# Designing an antibody Fv against a molybdopterin synthase sulfur carrier subunit

The target was the molybdopterin synthase sulfur carrier subunit from Bacteroidota: MKIHAFGAAKDITGSSLIDFPVEETFVKVKDLKSLLYAKYPDLTNLPSLAISVNLFYASEDTMVNKHDEVALIPPVSGG

The starting Fv, numbered sequentially along each chain (H: heavy, L: light), was: VH: QVQLQQSGPELVRPGASVKMSCKASGYTFTKYYMHWVKQRPGQALEWIGMIIPESGIVTLNQKFRGKATLNVDKSSNTAYMQLSSLTSEDSAVYYCARITYSNSYWGQGTTLTVSS VL: DIQMTQSPASLSASVGETVTITCRASENLQGFLTWYQQKQGKSPQLLVYNLDNLAEGVPSRFSGSGSGTQFSLKINSLQPEDFGGYFCQHLNMKTSTFGGGTKLEVK

Predicted starting complex, target first:
Amino acid sequence: MKIHAFGAAKDITGSSLIDFPVEETFVKVKDLKSLLYAKYPDLTNLPSLAISVNLFYASEDTMVNKHDEVALIPPVSGG
Amino acid sequence: QVQLQQSGPELVRPGASVKMSCKASGYTFTKYYMHWVKQRPGQALEWIGMIIPESGIVTLNQKFRGKATLNVDKSSNTAYMQLSSLTSEDSAVYYCARITYSNSYWGQGTTLTVSS
Amino acid sequence: DIQMTQSPASLSASVGETVTITCRASENLQGFLTWYQQKQGKSPQLLVYNLDNLAEGVPSRFSGSGSGTQFSLKINSLQPEDFGGYFCQHLNMKTSTFGGGTKLEVK
């Protein structure tokens, strides 16, 4: 799936748009976050990280498919 | 193909209200925010606000609180904006837009002229 | 609220020149930055989404860049069709803010 990153999250992923392959047709946001932390350990250095799905904040139990627009929402931070 | 078709131009007197529409087609209307944007002649774009079509929840730019009212009709895939207490400062082109991370689709604009 | 300061407000250039338009955010962005082109009397058209990704059909002479509070749109080797208006936009899940715009005119 394609995942958008900006701000502090982009600095960690190295790209504004990452290709993040997932074997499942659907994945929970909770499980997606675990996979993301495994690939990008420095995301754990952010005070918080939220996931949006189609510009809506997603809960941990939200199911995501490969056609959804997913983004890493970093915490509000100073420059 | 995503299309946003806006209602035609409006000429109104100061103090009146106007309601304009934005009919969506080519996508699932309830899955995306609908945005409204103002542009006075020769001026920058100004964000008015957005509405979640599924729930009807609205977020407005504070500048437009009391001025703009956003609604949807899910059965007709149509978004509406009402502007109240019109003044000459409200004369502008108003756009509806479906904006996502990787795409934006804009209506053709509705021209509002407020004339005494 | 995040303010977007776009510069220059107007720019004169010749075909074949390279130009750069900038947007500065009042604080680190909470959302993503997008660039639009707008021709006189037309709706805005997407050029670059989420900082540096070209929209469908946009020529490679356009590029976006930046980080933190400083962002740029670069147009290499200007073509006649590139003259017009340009806007940046910040968007997150709560608000949006547009830059003041840049009018790119033929010299």

All structures were computed, and the binding changes came from a model's assessment of each variant's interface, not from measurements.

## CDR-L1 and CDR-L2

The first variant, L:G31P/L:N50Q, was predicted to be deleterious and was dropped. L:G31 had only grazed target F6, while L:N50 had made backbone hydrogen bonds with target S16. The variant could not be placed on the target with confidence. Proline may have restricted CDR-L1, or the longer glutamine may have misplaced its amide, but the two effects could not be separated.

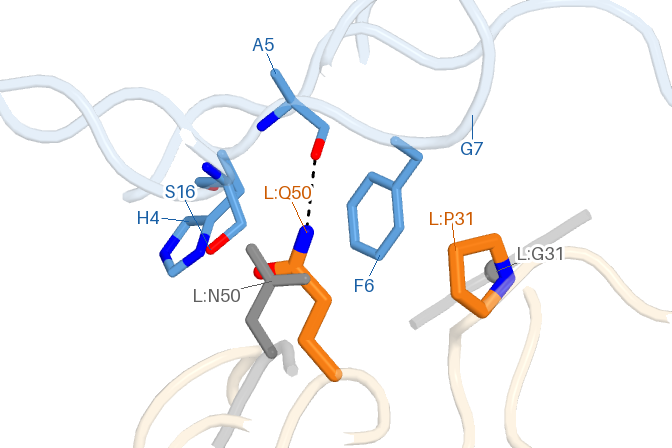
L:G31P/L:N50Q near target H4, A5, F6, G7 and S16, with old side chains in gray, new ones in orange and target residues in blue. Dashes in these pictures mark polar contacts in a single prediction; the text goes by what most predictions agree on, which may be fewer bonds.

L:D52E was predicted to be neutral, so the starting design stayed. Glutamate hydrogen-bonded to target S16 just as aspartate had, suggesting that this CDR-L2 position had room for either length. Elsewhere, H:Y101 gained packing on target F6 and H:N103 a hydrogen bond to target E69, to no apparent advantage.

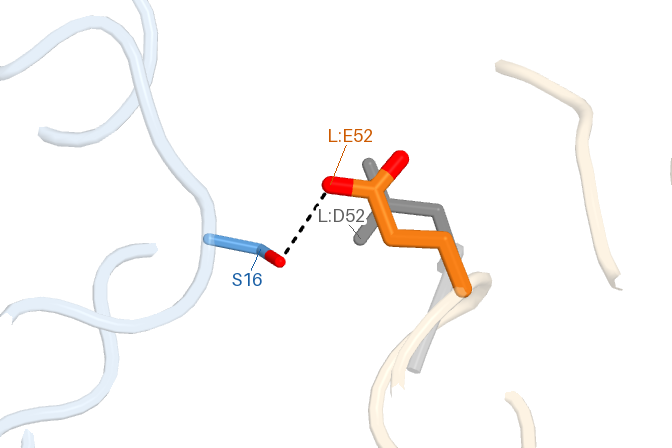
L:D52E beside target S16.

## CDR-H3 and CDR-H1

With H:Y101R, the predicted effect was strongly deleterious. This CDR-H3 tyrosine had packed against target H4, L55, E69 and A71, hydrogen-bonded to S52 and made a backbone hydrogen bond with E69. The arginine variant had no reliable bound model. Despite the acidic E69 nearby, a long, charged side chain probably suited this partly hydrophobic patch poorly.

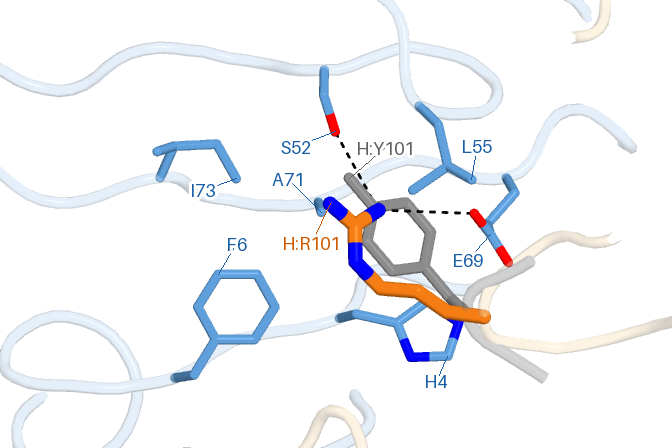
H:Y101R among target H4, F6, S52, L55, E69, A71 and I73.

H:T100R/L:N28Q was predicted to be deleterious and was set aside. H:T100 had hydrogen-bonded to target E69, whereas L:N28 in CDR-L1 had no consistent target contact. The new complex was too uncertain to interpret. Arginine can pair with glutamate, but here it may have been too long to stand in for threonine.

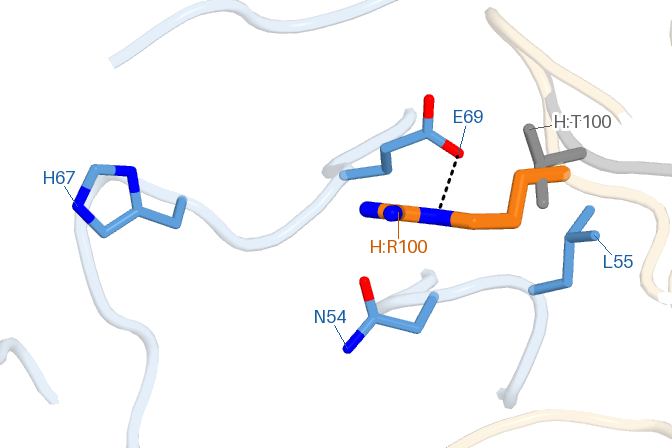
H:T100R near target N54, L55, H67 and E69.

The prediction for H:K31V was strongly deleterious. The CDR-H1 lysine had made only glancing contact with target N54 and F56, yet with valine the model found no convincing binding arrangement. Those light contacts did not explain so large an effect.

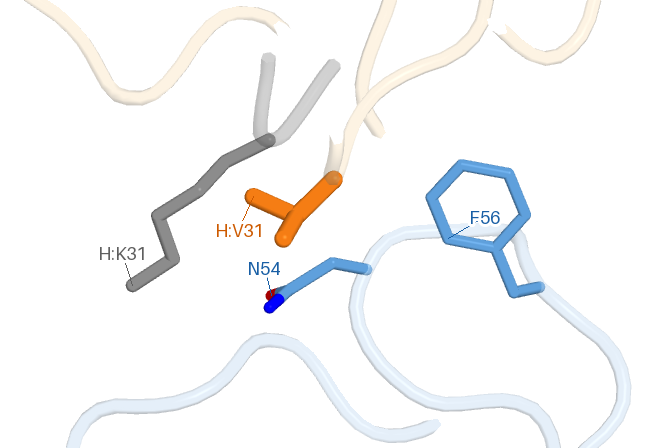
H:K31V near target N54 and F56.

## CDR-L1, CDR-H2 and CDR-L3

L:N28Q/L:G31I came out neutral in the prediction and was not kept. L:Q28 made no lasting contact, while L:I31 packed on target F6 and I73, where glycine had merely brushed F6. H:Y101 and L:N50 also gained packing on F6, but L:D52 lost its hydrogen bond to target S16 and L:N53 its packing on target L17. The gains and losses may have cancelled. Since L:N28Q was tolerated here, H:T100R became the likelier cause of the earlier decline.

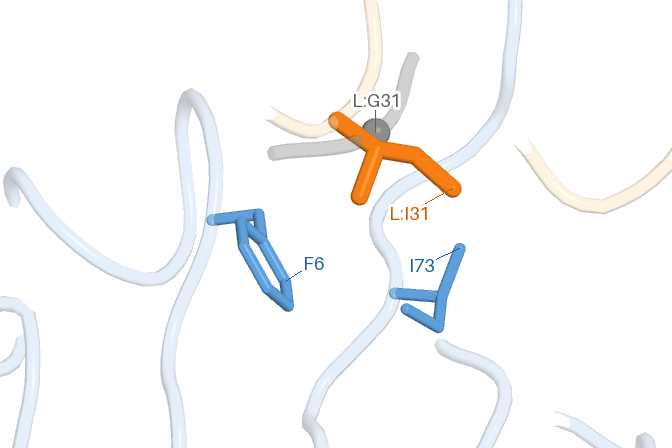
L:G31I beside target F6 and I73.

H:I52N/L:M93P was predicted to be beneficial and became the best design so far. In CDR-H2, asparagine packed on target F56 as isoleucine had. In CDR-L3, methionine had lain against target S52, L55, F56 and Y57, whereas proline sat against L55, Y57 and I73.

Its neighbors joined in, with L:L91 packing on target L55 and L:K94 on Y57, and H:N103 gained a hydrogen bond to E69. A compact, rigid proline may have seated the loop better on this hydrophobic surface, although neither mutation was tested alone.

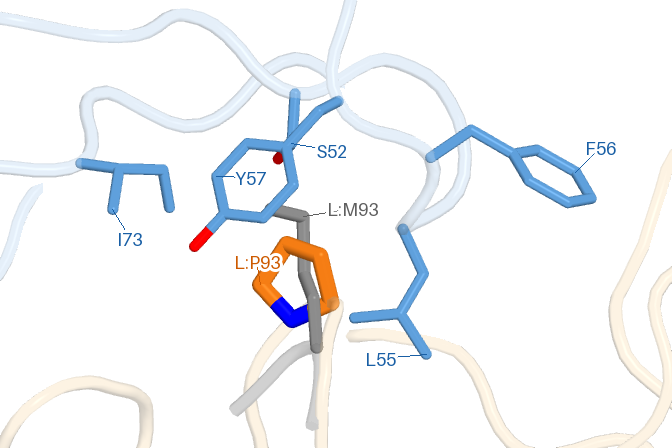
L:M93P among target S52, L55, F56, Y57 and I73.

Adding L:N92T was also predicted to be beneficial, and it was carried forward. Both asparagine and threonine only skimmed target L55, so the direct contact did not account for the gain. Elsewhere, H:K31 formed a backbone hydrogen bond with target N54, and H:Y101 gained packing on F6 and E69. The hydrogen bonds from H:Y101 to target S52 and from H:N103 to E69 disappeared, as did L:Q30's packing on V76. The β-branched threonine perhaps acted through the shape of CDR-L3.

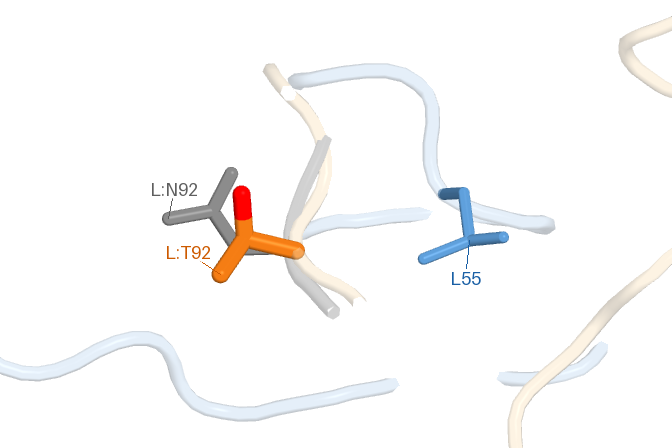
L:N92T beside target L55.

## The surface around target F6, L55 and I73

L:F32L was predicted to be strongly deleterious. The CDR-L1 phenylalanine had spanned target F6, I73 and P74, but leucine reached only F6. L:Q30 also lost its main-chain hydrogen bond with target G7, and H:K31 its bond with N54. New hydrogen bonds to target S52 and S16 did not compensate. Hydrophobicity alone seemed insufficient at a position where a broad ring had bridged the patch.

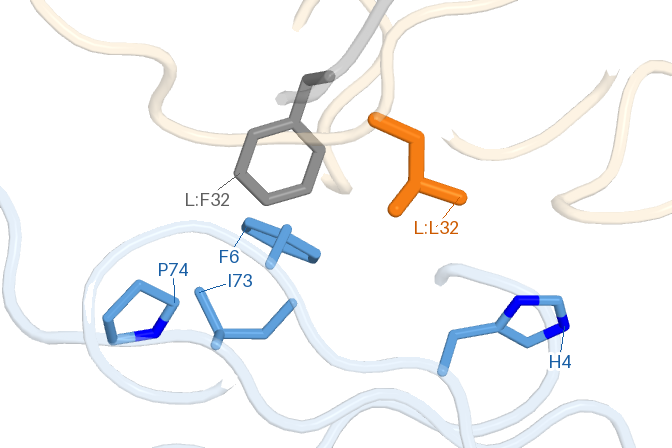
L:F32L near target H4, F6, I73 and P74.

For H:Y101F the prediction was beneficial, making it the best design so far. Phenylalanine kept the packing on target F6, L55, E69 and A71 and the backbone hydrogen bond with E69, while trading H4 for I73. The tyrosine had already lost its bond to target S52, so removing the hydroxyl probably cost little and suited the nonpolar surroundings.

The light chain also engaged more of the target's C-terminal tail. L:E27 hydrogen-bonded to S77, L:F32 packed on V76, and L:K94 hydrogen-bonded to the V76 backbone.

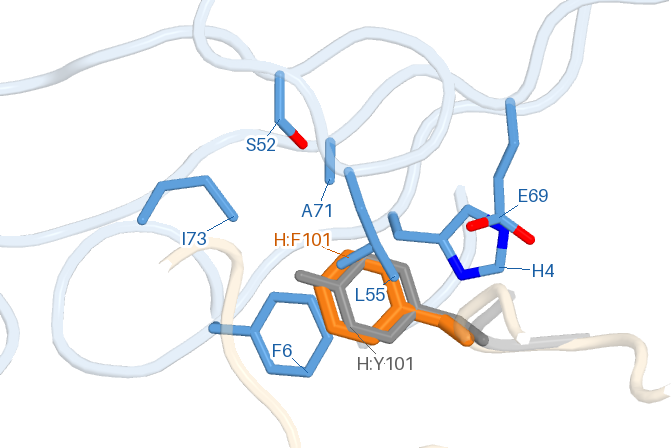
H:Y101F among target H4, F6, S52, L55, E69, A71 and I73.

Combining H:Y32F/L:F32P was predicted to be strongly deleterious. H:F32 in CDR-H1 still packed on target N54, as tyrosine had. L:P32, however, retained only F6 from a patch that had included target I73, P74 and V76. L:Q30 lost its hydrogen bonds to the G7 and P75 backbone, and H:K31 its bond with N54, although L:N50 gained bonds to the A5 and S16 backbone. The resemblance to L:F32L pointed to the missing light-chain ring, without clearing the heavy-chain mutation.

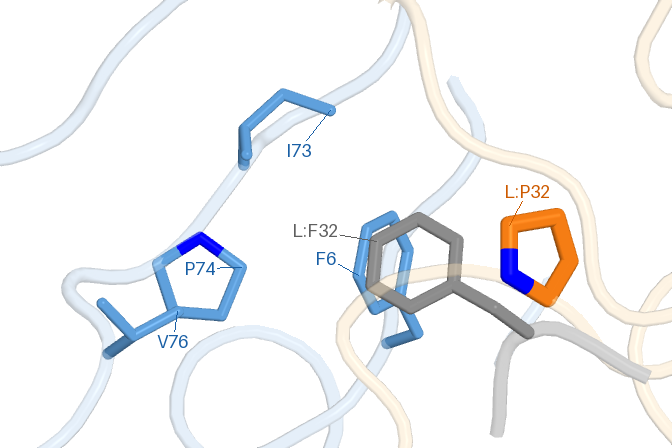
L:F32P near target F6, I73, P74 and V76.

H:S102A/L:F32Y had a neutral predicted effect and was not adopted. Alanine in CDR-H3 gave up serine's side-chain hydrogen bond to target E69 but preserved the backbone one. L:Y32 stayed on target F6 and I73, though no longer on P74 or V76. H:F101 lost I73, and L:E27 and L:Q30 lost hydrogen bonds to the tail. The pair's tolerance suggested that the serine hydroxyl was dispensable and that another aromatic ring could serve at L:32.

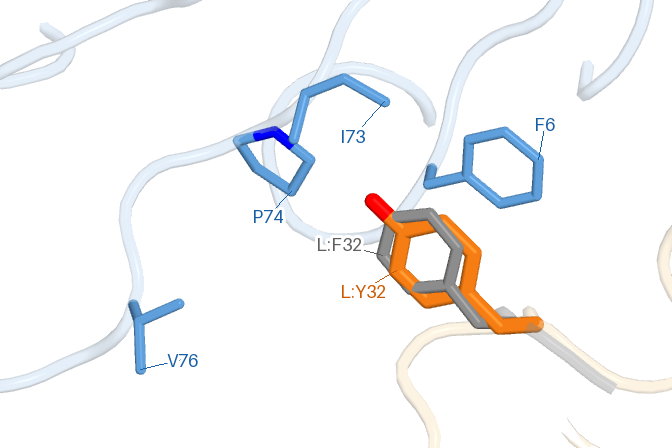
L:F32Y near target F6, I73, P74 and V76.

## CDR-H2 and CDR-L3 at target F56 and L55

H:N52K was predicted to be neutral, and asparagine stayed. Lysine packed on target F56 in its place, while L:K94 lost contact with target G79. Isoleucine, asparagine and lysine had now all made the F56 contact, so this position appeared undemanding.

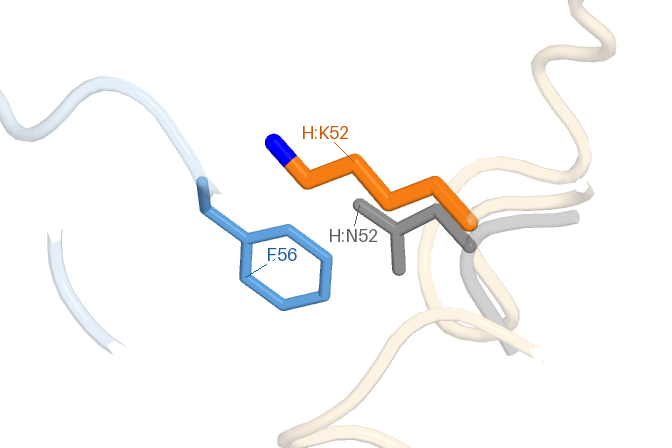
H:N52K beside target F56.

A strongly deleterious prediction followed for L:L91Q. Leucine had packed on target L55, which glutamine scarcely reached. H:F101 lost target F6 and I73 while gaining H4, L:F32 picked up L55, and L:E27 lost its hydrogen bond to S77. A polar amide probably disturbed the hydrophobic cluster that the two chains formed with the target.

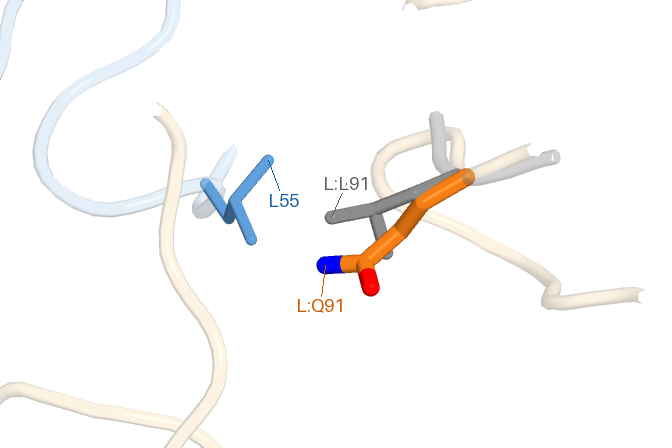
L:L91Q beside target L55.

## CDR-H1, CDR-L1 and CDR-H3

H:Y32K/L:F32T was predicted to be strongly deleterious. It removed both the heavy-chain ring on target N54 and the light-chain ring on F6, I73, P74 and V76, and no trustworthy complex emerged. The result fitted the other nonaromatic replacements of L:F32, though the lysine could have contributed too.

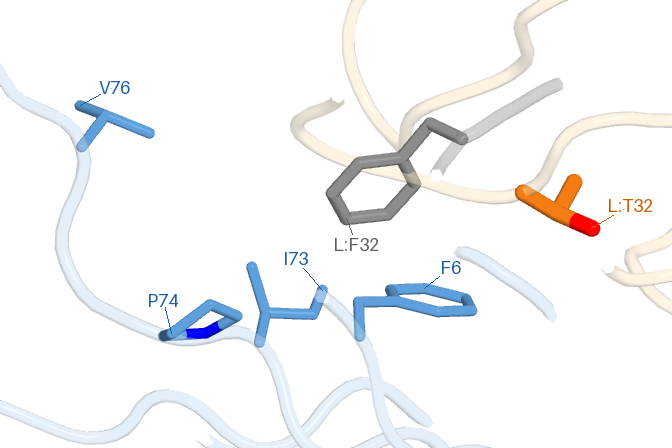
L:F32T near target F6, I73, P74 and V76.

L:Q30L registered as neutral in the prediction and was not retained. Glutamine had packed on target P74 and hydrogen-bonded to the P75 backbone, whereas leucine packed on G7. Both made the main-chain hydrogen bond with G7, suggesting that backbone placement mattered more here than the side chain.

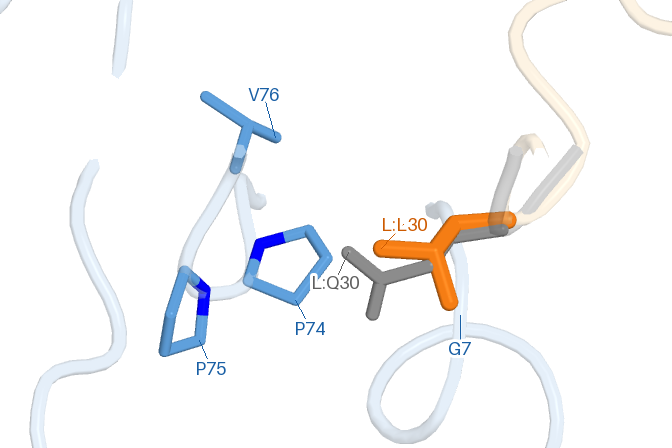
L:Q30L near target G7, P74, P75 and V76.

H:Y32W/H:F101V was predicted to be neutral, leaving the best design so far unchanged. Tryptophan kept tyrosine's packing on target N54 and extended to E69. Valine kept L55, E69 and the backbone hydrogen bond, and gained H4, but lost F6, A71 and I73. L:F32 spread onto target L55 and A71, while L:E27 and L:Q30 lost hydrogen bonds. The neighboring rings may have made up for the smaller valine, which was never tested alone.

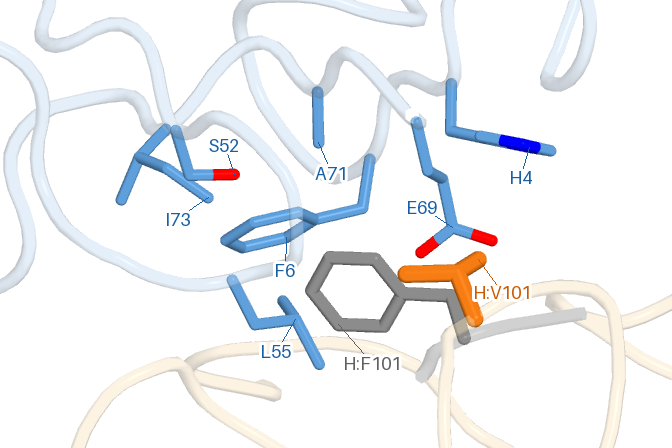
H:F101V among target H4, F6, S52, L55, E69, A71 and I73.

## The complete interface

The overall best design carried H:I52N/H:Y101F/L:N92T/L:M93P. It was predicted to bind far better than the starting Fv, and its interface was modelled with confidence.

Its sequence was: VH: QVQLQQSGPELVRPGASVKMSCKASGYTFTKYYMHWVKQRPGQALEWIGMINPESGIVTLNQKFRGKATLNVDKSSNTAYMQLSSLTSEDSAVYYCARITFSNSYWGQGTTLTVSS VL: DIQMTQSPASLSASVGETVTITCRASENLQGFLTWYQQKQGKSPQLLVYNLDNLAEGVPSRFSGSGSGTQFSLKINSLQPEDFGGYFCQHLTPKTSTFGGGTKLEVK

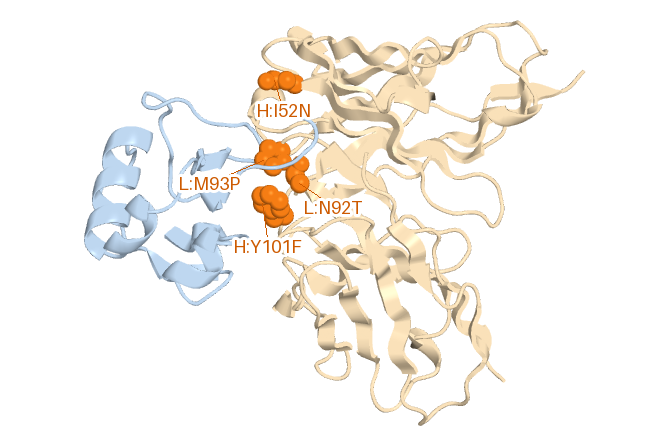
The final complex, with the target in pale blue, the binder in pale orange and side chains that differ from the start as orange spheres.

Above all, the predictions favored nonpolar coverage of target F6, L55, A71 and I73, extending to Y57, P74 and V76. That meant an aromatic ring at L:32, leucine at L:91 and a hydrophobic residue at H:101. There, phenylalanine beat tyrosine, and valine was tolerated alongside H:Y32W. Threonine was favored at L:92, as was proline at L:93 when paired with H:I52N.

Around this core, the favored design held target E69 through H:T100 and the CDR-H3 backbone, G7 through the L:Q30 backbone, and the tail through L:E27 and L:K94. H:Y32 packed on target N54, and H:Y33 on L55 and F56. H:K31 formed a salt bridge with target D68 in the final model, a possible reason to keep it. H:52, L:30 and L:52 each tolerated a substitution.

The predictions argued against nonaromatic residues at L:32, glutamine at L:91, valine at H:31 and arginine at H:101, and less conclusively against H:T100R and the L:G31P/L:N50Q pair. Extra hydrogen bonds did not make up for lost hydrophobic packing in these models.